# Shaping a nanobody against a bacterial transposase domain

The nanobody in this example covers a patch where a short helical stretch near the target's N-terminus lies beside a loop near its C-terminus. The target is a bacterial IS116/IS110/IS902 transposase C-terminal domain-containing protein.

Target sequence: MALEVEQRVLAHPLYPVLTSMPGVGVRIAARLLTEVACRAFASAAYLAAYAGLAPVTRRSGSSIRGEHPSRRGNKALKRALFLSAFAALRDPLSRAYYTRKMSQGKRHNQALIALARRRCDVLFAMMRDGTFYTPQGS

Starting nanobody: EVQLVESGGRLVRTGGSLRLSCAASGSISSITFMGWFRQAPGKEREVVALIRIGDGGTWHADFVKGRFTISRDNAKNTVYLQMNSLKPEDTAVYYCAAAFVRTNTTYWGQGTQVTVSS

Structure prediction before any mutation:
Amino acid sequence: MALEVEQRVLAHPLYPVLTSMPGVGVRIAARLLTEVACRAFASAAYLAAYAGLAPVTRRSGSSIRGEHPSRRGNKALKRALFLSAFAALRDPLSRAYYTRKMSQGKRHNQALIALARRRCDVLFAMMRDGTFYTPQGS
Amino acid sequence: EVQLVESGGRLVRTGGSLRLSCAASGSISSITFMGWFRQAPGKEREVVALIRIGDGGTWHADFVKGRFTISRDNAKNTVYLQMNSLKPEDTAVYYCAAAFVRTNTTYWGQGTQVTVSS
């Protein structure tokens, strides 16, 4: 199953686009193509929400306030995007973003989820326009 | 509608070189990628090289890096695949493709046979 999916992905025109981004290998690209390419997302925010990466404001009587990771969405896609963000820490610009989040008080997993959300903006634009990844900084 | 006409496939010896051409006509203004795929007998079609029409950025599969080079003549809406250091494993039908990413549509040529002999 996984090998057959990887072979079909190699014939997809977006495969080279997706794998041009740091932290996106064959397995992550296959997940993105099977979970995302068949859907029409109106924005990067909708993609992030579908993956379960959008923050959720709690308003229950528990008085917990602030942004929390969404419990909705595609758990397999969320895991893939989280792991991709972790792998991207070898890239200097991604590392700088992560380090800045940590210095602002975020914990390790919170900083990685923030990086993953930011990467959804880039992935959405790349898939929409067919553009190879360009290190732009933020 | 996009029409794609490939040419240049032939028999060559191992170590030889070959250049494929693909001319595009029709409704070509919104093409995102043009490029080359190949299909060997008993195998699935695979992407060999792509060129992004808007900015000229190129991509080559790892199995052809350093040996094949995609290029484009913007004035003639023609893409080329320069194939050097050919190996018997490169034997396949090579298809020109034009991809419209925003509509998830790919047009194909009829293919051109490349055969690399020992």
């Amino acid at each position: 199953m996984a090998l057959e999916v990887e072979q079909r992905v190699l014939a997809h025109p977006l495969y080279p686009v997706l794998t041009s981004m740091p932290g996106v290998g064959v397995r992550i690209a296959a997940r993105l193509l099977t979970e995302v390419a068949c859907r029409a997302f109106a924005s990067a925010a909708y993609l992030a929400a579908y993956a379960g990466l959008a923050p959720v404001t709690r308003r229950s009587g528990s008085s917990i306030r602030g942004e929390h990771p969404s419990r909705r969405g595609n758990k397999a896609l969320k895991r893939a995007l989280f792991l991709s963000a972790f792998a991207a820490l070898r890239d200097p610009l991604s590392r700088a973003y992560y380090t800045r989040k940590m210095s602002q008080g975020k914990r390790h997993n919170q900083a990685l989820i923030a990086l993953a959300r930011r990467r959804c903006d880039v992935l959405f634009a790349m898939m929409r326009d067919g553009t190879f990844y360009t290190p732009q900084g933020s | 509608e996009v029409q794609l006409v490939e040419s240049g496939g032939r028999l060559v010896r191992t170590g030889g070189s070959l250049r494929l051409s693909c001319a595009a006509s029709g409704s070509i203004s919104s093409i995102t990628f043009m490029g080359w795929f190949r299909q060997a007998p008993g195998k699935e079609r695979e992407v060999v090289a792509l060129i992004r029409i808007g900015d000229g950025g190129t991509w080559h599969a790892d199995f052809v890096k350093g040996r094949f080079t995609i290029s484009r003549d913007n004035a003639k809406n023609t893409v080329y695949l320069q194939m050097n250091s050919l190996k018997p494993e490169d034997t396949a039908v090579y298809y020109c493709a034009a991809a419209f990413v925003r509509t998830n549509t790919t047009y194909w040529g009829q293919g051109t046979q490349v055969t690399v002999s020992s």

Every structure and outcome here reflects a computed picture of the interface, and none comes from an experiment. Each step modifies the best design so far, called the incumbent.

## Step 1: T32Y/T58A/A99T

Binder Thr32 in CDR1 grazes target Asp129 and Gly130, Thr58 in CDR2 has no steady contact, and Ala99 in CDR3 rests on target Pro13. With all three changed, predicted binding is much weaker, and the starting design stays. No reliable pose emerges. Crowding at 32 or 99 is possible, but the effects cannot be separated.

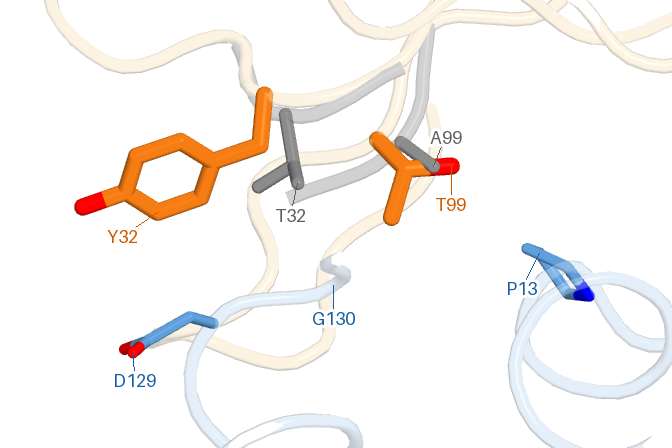
T32Y and A99T are overlaid on the earlier pose, with old side chains gray, new ones orange, and target Pro13, Asp129 and Gly130 blue. Only one of the repeated predictions is pictured each time, with dashes for its possible hydrogen bonds; the text counts only contacts that most of the models share.

## Step 2: F33H

Histidine replaces CDR1's Phe33, which lies against target Val17, Gly130 and Phe132. The calculation disfavors the change and cannot place the binder confidently. A smaller, more polar ring probably suits this nonpolar patch less well.

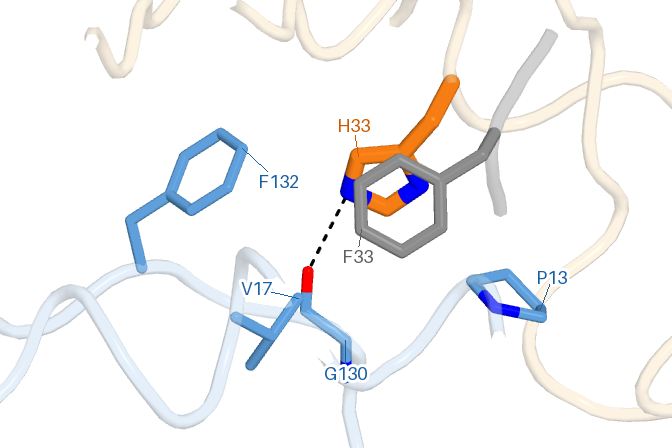
F33H is shown with target Pro13, Val17, Gly130 and Phe132.

## Step 3: T32D/R102H/T106R

In CDR3, Arg102 forms a salt bridge with target Asp129, and Thr106 brushes target Pro13. Changing both along with binder Thr32 makes predicted binding far weaker and leaves the pose uncertain. Removing a positive partner of Asp129 while putting a negative charge nearby may contribute.

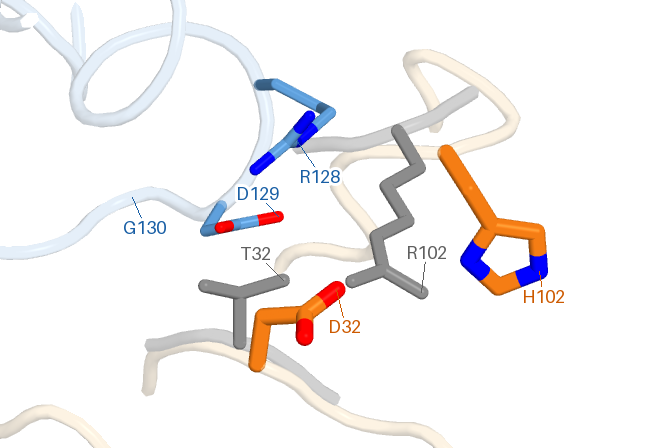
R102H and T32D are overlaid on the earlier pose near target Arg128, Asp129 and Gly130.

## Step 4: F33W

Binder Phe33, still against target Val17, Gly130 and Phe132, becomes tryptophan. Predicted binding is stronger, and this variant becomes the incumbent.

Trp33 contacts target Pro13, Pro16 and Phe132 and hydrogen-bonds to the Pro13 backbone. The likely advantage is that indole combines a broad nonpolar face with an NH donor, which phenylalanine lacks. The pose also shifts: binder Phe37 moves from target Ala11 to Pro16, and binder Leu50 trades target Pro13 for Phe132.

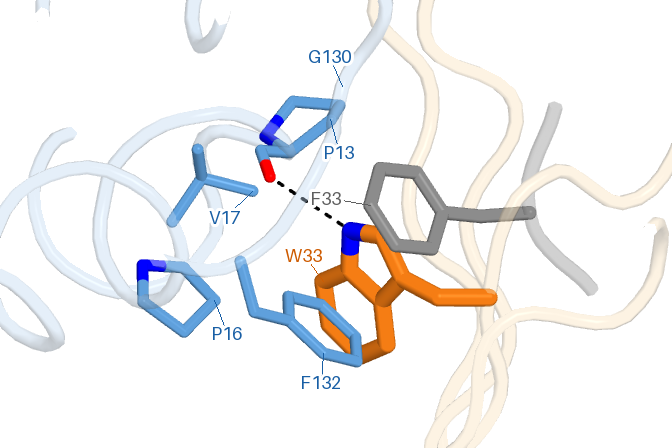
F33W appears among target Pro13, Pro16, Val17, Gly130 and Phe132.

## Step 5: R52H

Arg52 in CDR2 hydrogen-bonds to the backbone of target Asp129 and leans on Thr131. Histidine here is favored by the calculation and is carried forward with Trp33.

His52 keeps both interactions and adds contact with target Phe132. A backbone hydrogen bond needs no charged partner, so a compact ring can plausibly supply it while fitting the loop more closely.

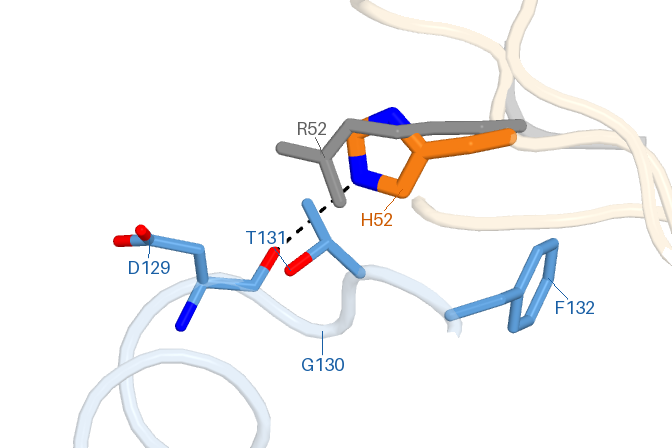
R52H is shown beside target Asp129, Gly130, Thr131 and Phe132.

## Step 6: D55L/W59K/F100Y

Trp59 in CDR2 touches target Ser20 and Phe132 and hydrogen-bonds to the Ser20 backbone. Binder Asp55 and Phe100 only skim target Thr131 and Pro13, respectively. The triple change weakens predicted binding and is dropped.

Leu55 and Tyr100 remain marginal. Lys59 keeps the packing partners but loses the hydrogen bond, and binder Phe37 leaves target Pro16. Loss of the indole is a plausible cause, though it is not tested alone.

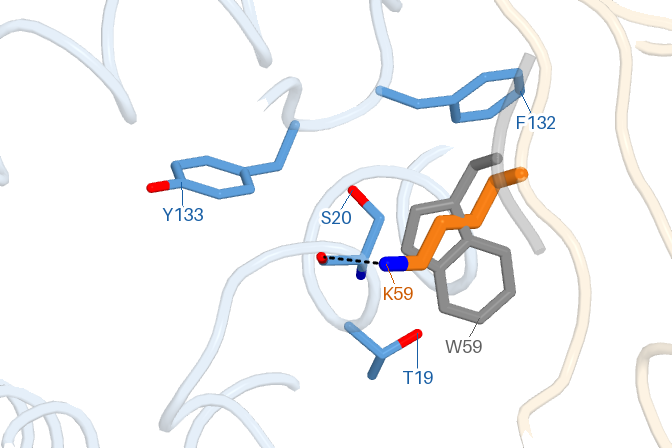
W59K is drawn with target Thr19, Ser20, Phe132 and Tyr133.

## Step 7: V101R

Arginine replaces CDR3's Val101, which sits against target Leu14. The calculation strongly disfavors it and finds no dependable pose. A long, charged side chain is probably a poor match for this small hydrophobic contact.

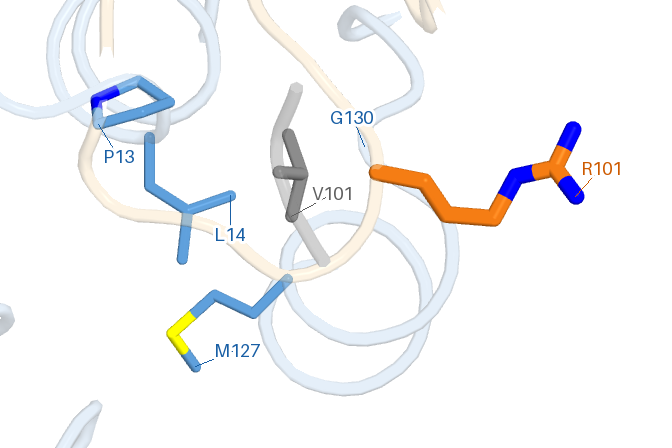
V101R is overlaid on the earlier pose near target Pro13, Leu14, Met127 and Gly130.

## Step 8: A99F

Binder Ala99, whose methyl group meets target Pro13, becomes phenylalanine. Predicted binding is much weaker, and the binder's placement is unresolved. With binder Trp33 already on Pro13, there may be too little room for another large ring.

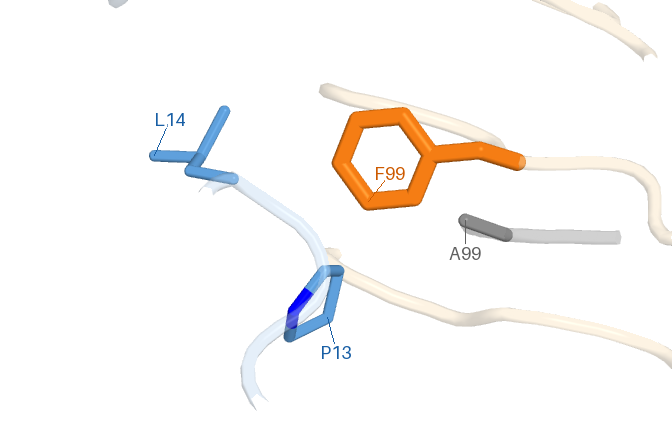
A99F is shown next to target Pro13 and Leu14.

## Step 9: W33N/D55S/G57N

Binder Trp33 spans target Pro13, Pro16 and Phe132, whereas CDR2's Asp55 and Gly57 lightly touch target Thr131 and Phe132, respectively. Replacing all three is strongly disfavored by the calculation.

Asn33 hydrogen-bonds to the backbone of target Gly130, Ser55 has no steady partner, and Asn57 stays peripheral. The likely problem is that nothing replaces the tryptophan's packing.

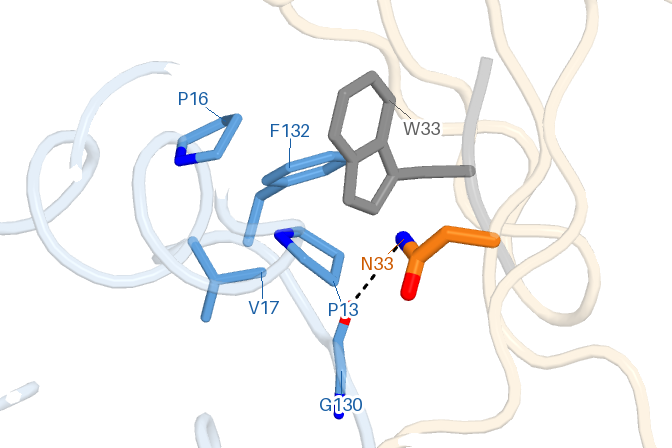
W33N appears with target Pro13, Pro16, Val17, Gly130 and Phe132.

## Step 10: T32S/I51Y/H52F

Binder Thr32 now rests on target Gly130, and binder Ile51 grazes target Phe132. Binder His52 bonds to the target's Asp129 backbone and lies on Thr131 and Phe132. Together, the changes give far weaker predicted binding and no trustworthy pose. Phenylalanine cannot make histidine's side-chain hydrogen bond, although the bulky Tyr51 could also disturb CDR2.

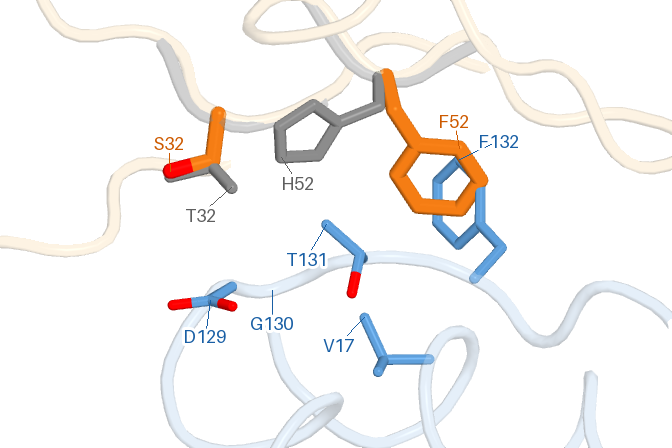
H52F and T32S are overlaid on the earlier pose beside target Val17 and Asp129 through Phe132.

## Step 11: W33F

Binder Trp33, which both covers target Pro13 and bonds to its backbone, reverts to phenylalanine while His52 stays. The calculation strongly disfavors the reversion, and the pose becomes uncertain. This supports the inference from step 4 that the indole's size, its donor, or both matter in this setting.

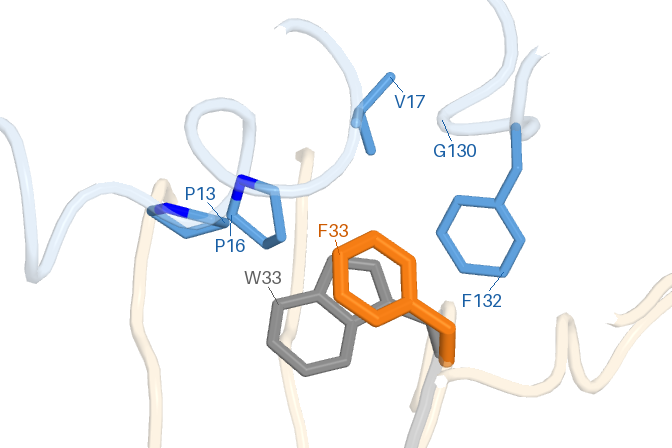
W33F is overlaid on the earlier pose among target Pro13, Pro16, Val17, Gly130 and Phe132.

## Step 12: L50R

Leu50 in CDR2 nestles against target Pro16 and Phe132. With arginine there, predicted binding is much weaker, and no convincing pose is found. Burying a charge against these nonpolar rings would likely strip away its water without compensation.

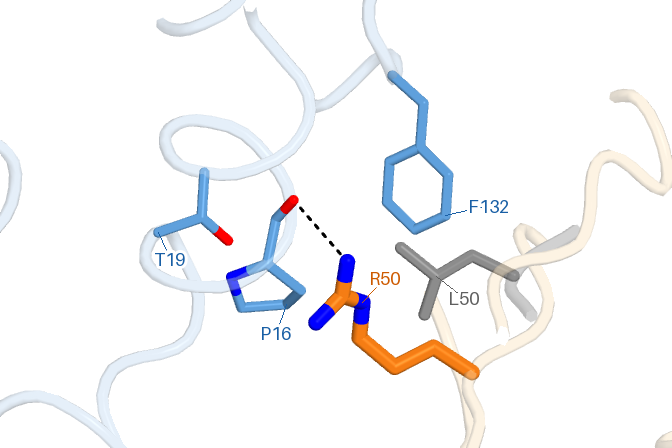
L50R is drawn with target Pro16, Thr19 and Phe132.

## Step 13: W33T/L50I/H52W

Binder Trp33, Leu50 and His52 all touch target Phe132, and between them they reach both the Pro13–Pro16 stretch and Asp129. Changing them together is heavily disfavored by the calculation. Without a reliable pose the cause is unclear, but threonine may leave a gap while tryptophan crowds the target loop.

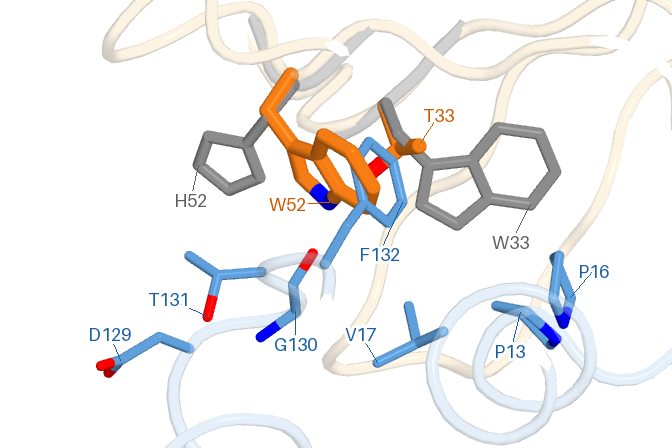
H52W and W33T are overlaid on the earlier pose near target Pro13, Pro16 and Asp129 through Phe132.

## Step 14: W33H/D55S/F100R

Binder Trp33, on target Pro13, Pro16 and Phe132, changes along with binder Asp55 and Phe100, which only brush target Thr131 and Pro13. Predicted binding is weaker, so the incumbent remains F33W/R52H.

His33 contacts target Gly130 and bonds to its backbone, while Ser55 and Arg100 find no steady partners. Binder Phe37 slips from target Pro16 to Ala11. As in step 9, a bond to Gly130 seems not to repay the lost packing.

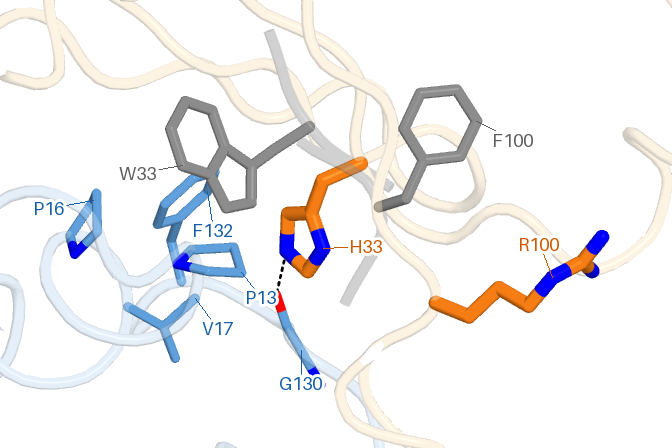
W33H and F100R are shown with target Pro13, Pro16, Val17, Gly130 and Phe132.

## Step 15: T32S/W33N/A99F

Binder Thr32 sits on target Gly130, binder Trp33 covers target Pro13, Pro16 and Phe132, and binder Ala99 also meets Pro13. The combined change strengthens predicted binding and gives a new incumbent.

The pose shifts. Phe99 lies across target His12, Pro13 and Leu14, Asn33 touches target Gly130 and bonds to its backbone, and Ser32 just reaches target Asp129. Framework Phe37 leaves target Pro16 for Ala11, His12 and Pro13, while binder Val101 loses target Leu14.

The calculation strongly disfavors A99F alone, and also W33N in the combination of step 9. A reasonable reading is that the two complement each other: shrinking residue 33 makes room for Phe99, whose ring restores packing on Pro13. The contribution of Ser32 is not isolated, so the gain belongs to the whole set.

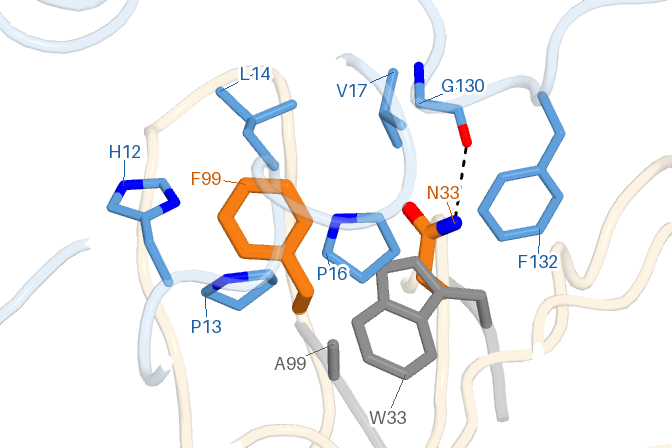
W33N and A99F appear with target His12, Pro13, Leu14, Pro16, Gly130 and Phe132.

## Step 16: H52N

Binder His52 now bonds to the target's Asp129 backbone and lies along Gly130, Thr131 and Phe132. Asparagine gives weaker predicted binding and is not kept.

Asn52 bonds to the backbones of both Asp129 and Gly130 but packs only against Thr131. Elsewhere, framework Val47 loses its backbone hydrogen bond with target Leu10, and binder Phe37 and Trp59 lose target His12 and Tyr15, respectively. The ring's fit appears to be worth more than an added polar contact.

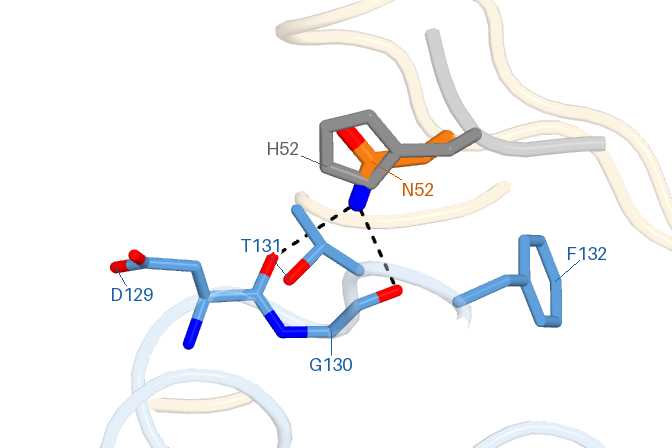
H52N is shown beside target Asp129, Gly130, Thr131 and Phe132.

## The resulting design: T32S/F33N/R52H/A99F

The best design is that of step 15, with a confidently modelled interface and much stronger predicted binding than the start.

Its sequence: EVQLVESGGRLVRTGGSLRLSCAASGSISSISNMGWFRQAPGKEREVVALIHIGDGGTWHADFVKGRFTISRDNAKNTVYLQMNSLKPEDTAVYYCAAFFVRTNTTYWGQGTQVTVSS

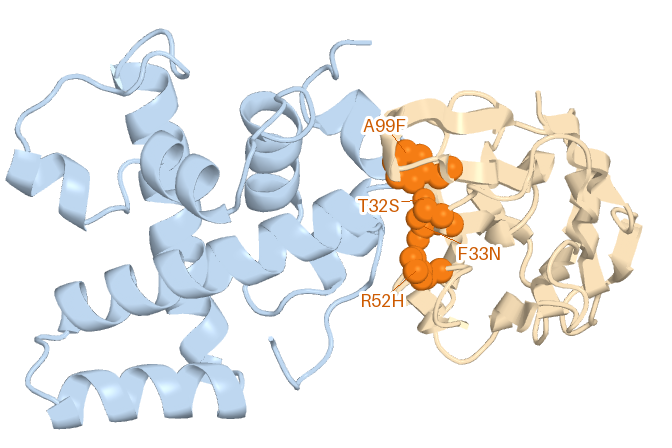
The whole complex has the target in pale blue and the binder in pale orange, with side chains that differ from the start as orange spheres.

## What this target wants from a binder

The predictions favor nonpolar cover over target Pro13, Pro16 and Phe132, together with hydrogen bonds to the backbone of Asp129 and Gly130. Binder Phe37, Leu50, Trp59 and Phe99 supply much of the cover, and Val47 adds a backbone bond to target Leu10. At binder position 52, histidine does best among the residues tried, probably because it both bonds and packs.

Over target Pro13, the calculation favors a large ring from either binder position 33 or 99: Trp33 with Ala99 or, better, Phe99 with Asn33 and Ser32. It disfavors pairing Trp33 with Phe99, shrinking residue 33 without replacing its packing, and putting arginine at the nonpolar positions 50 and 101. Positions 33 and 99 are therefore best varied together.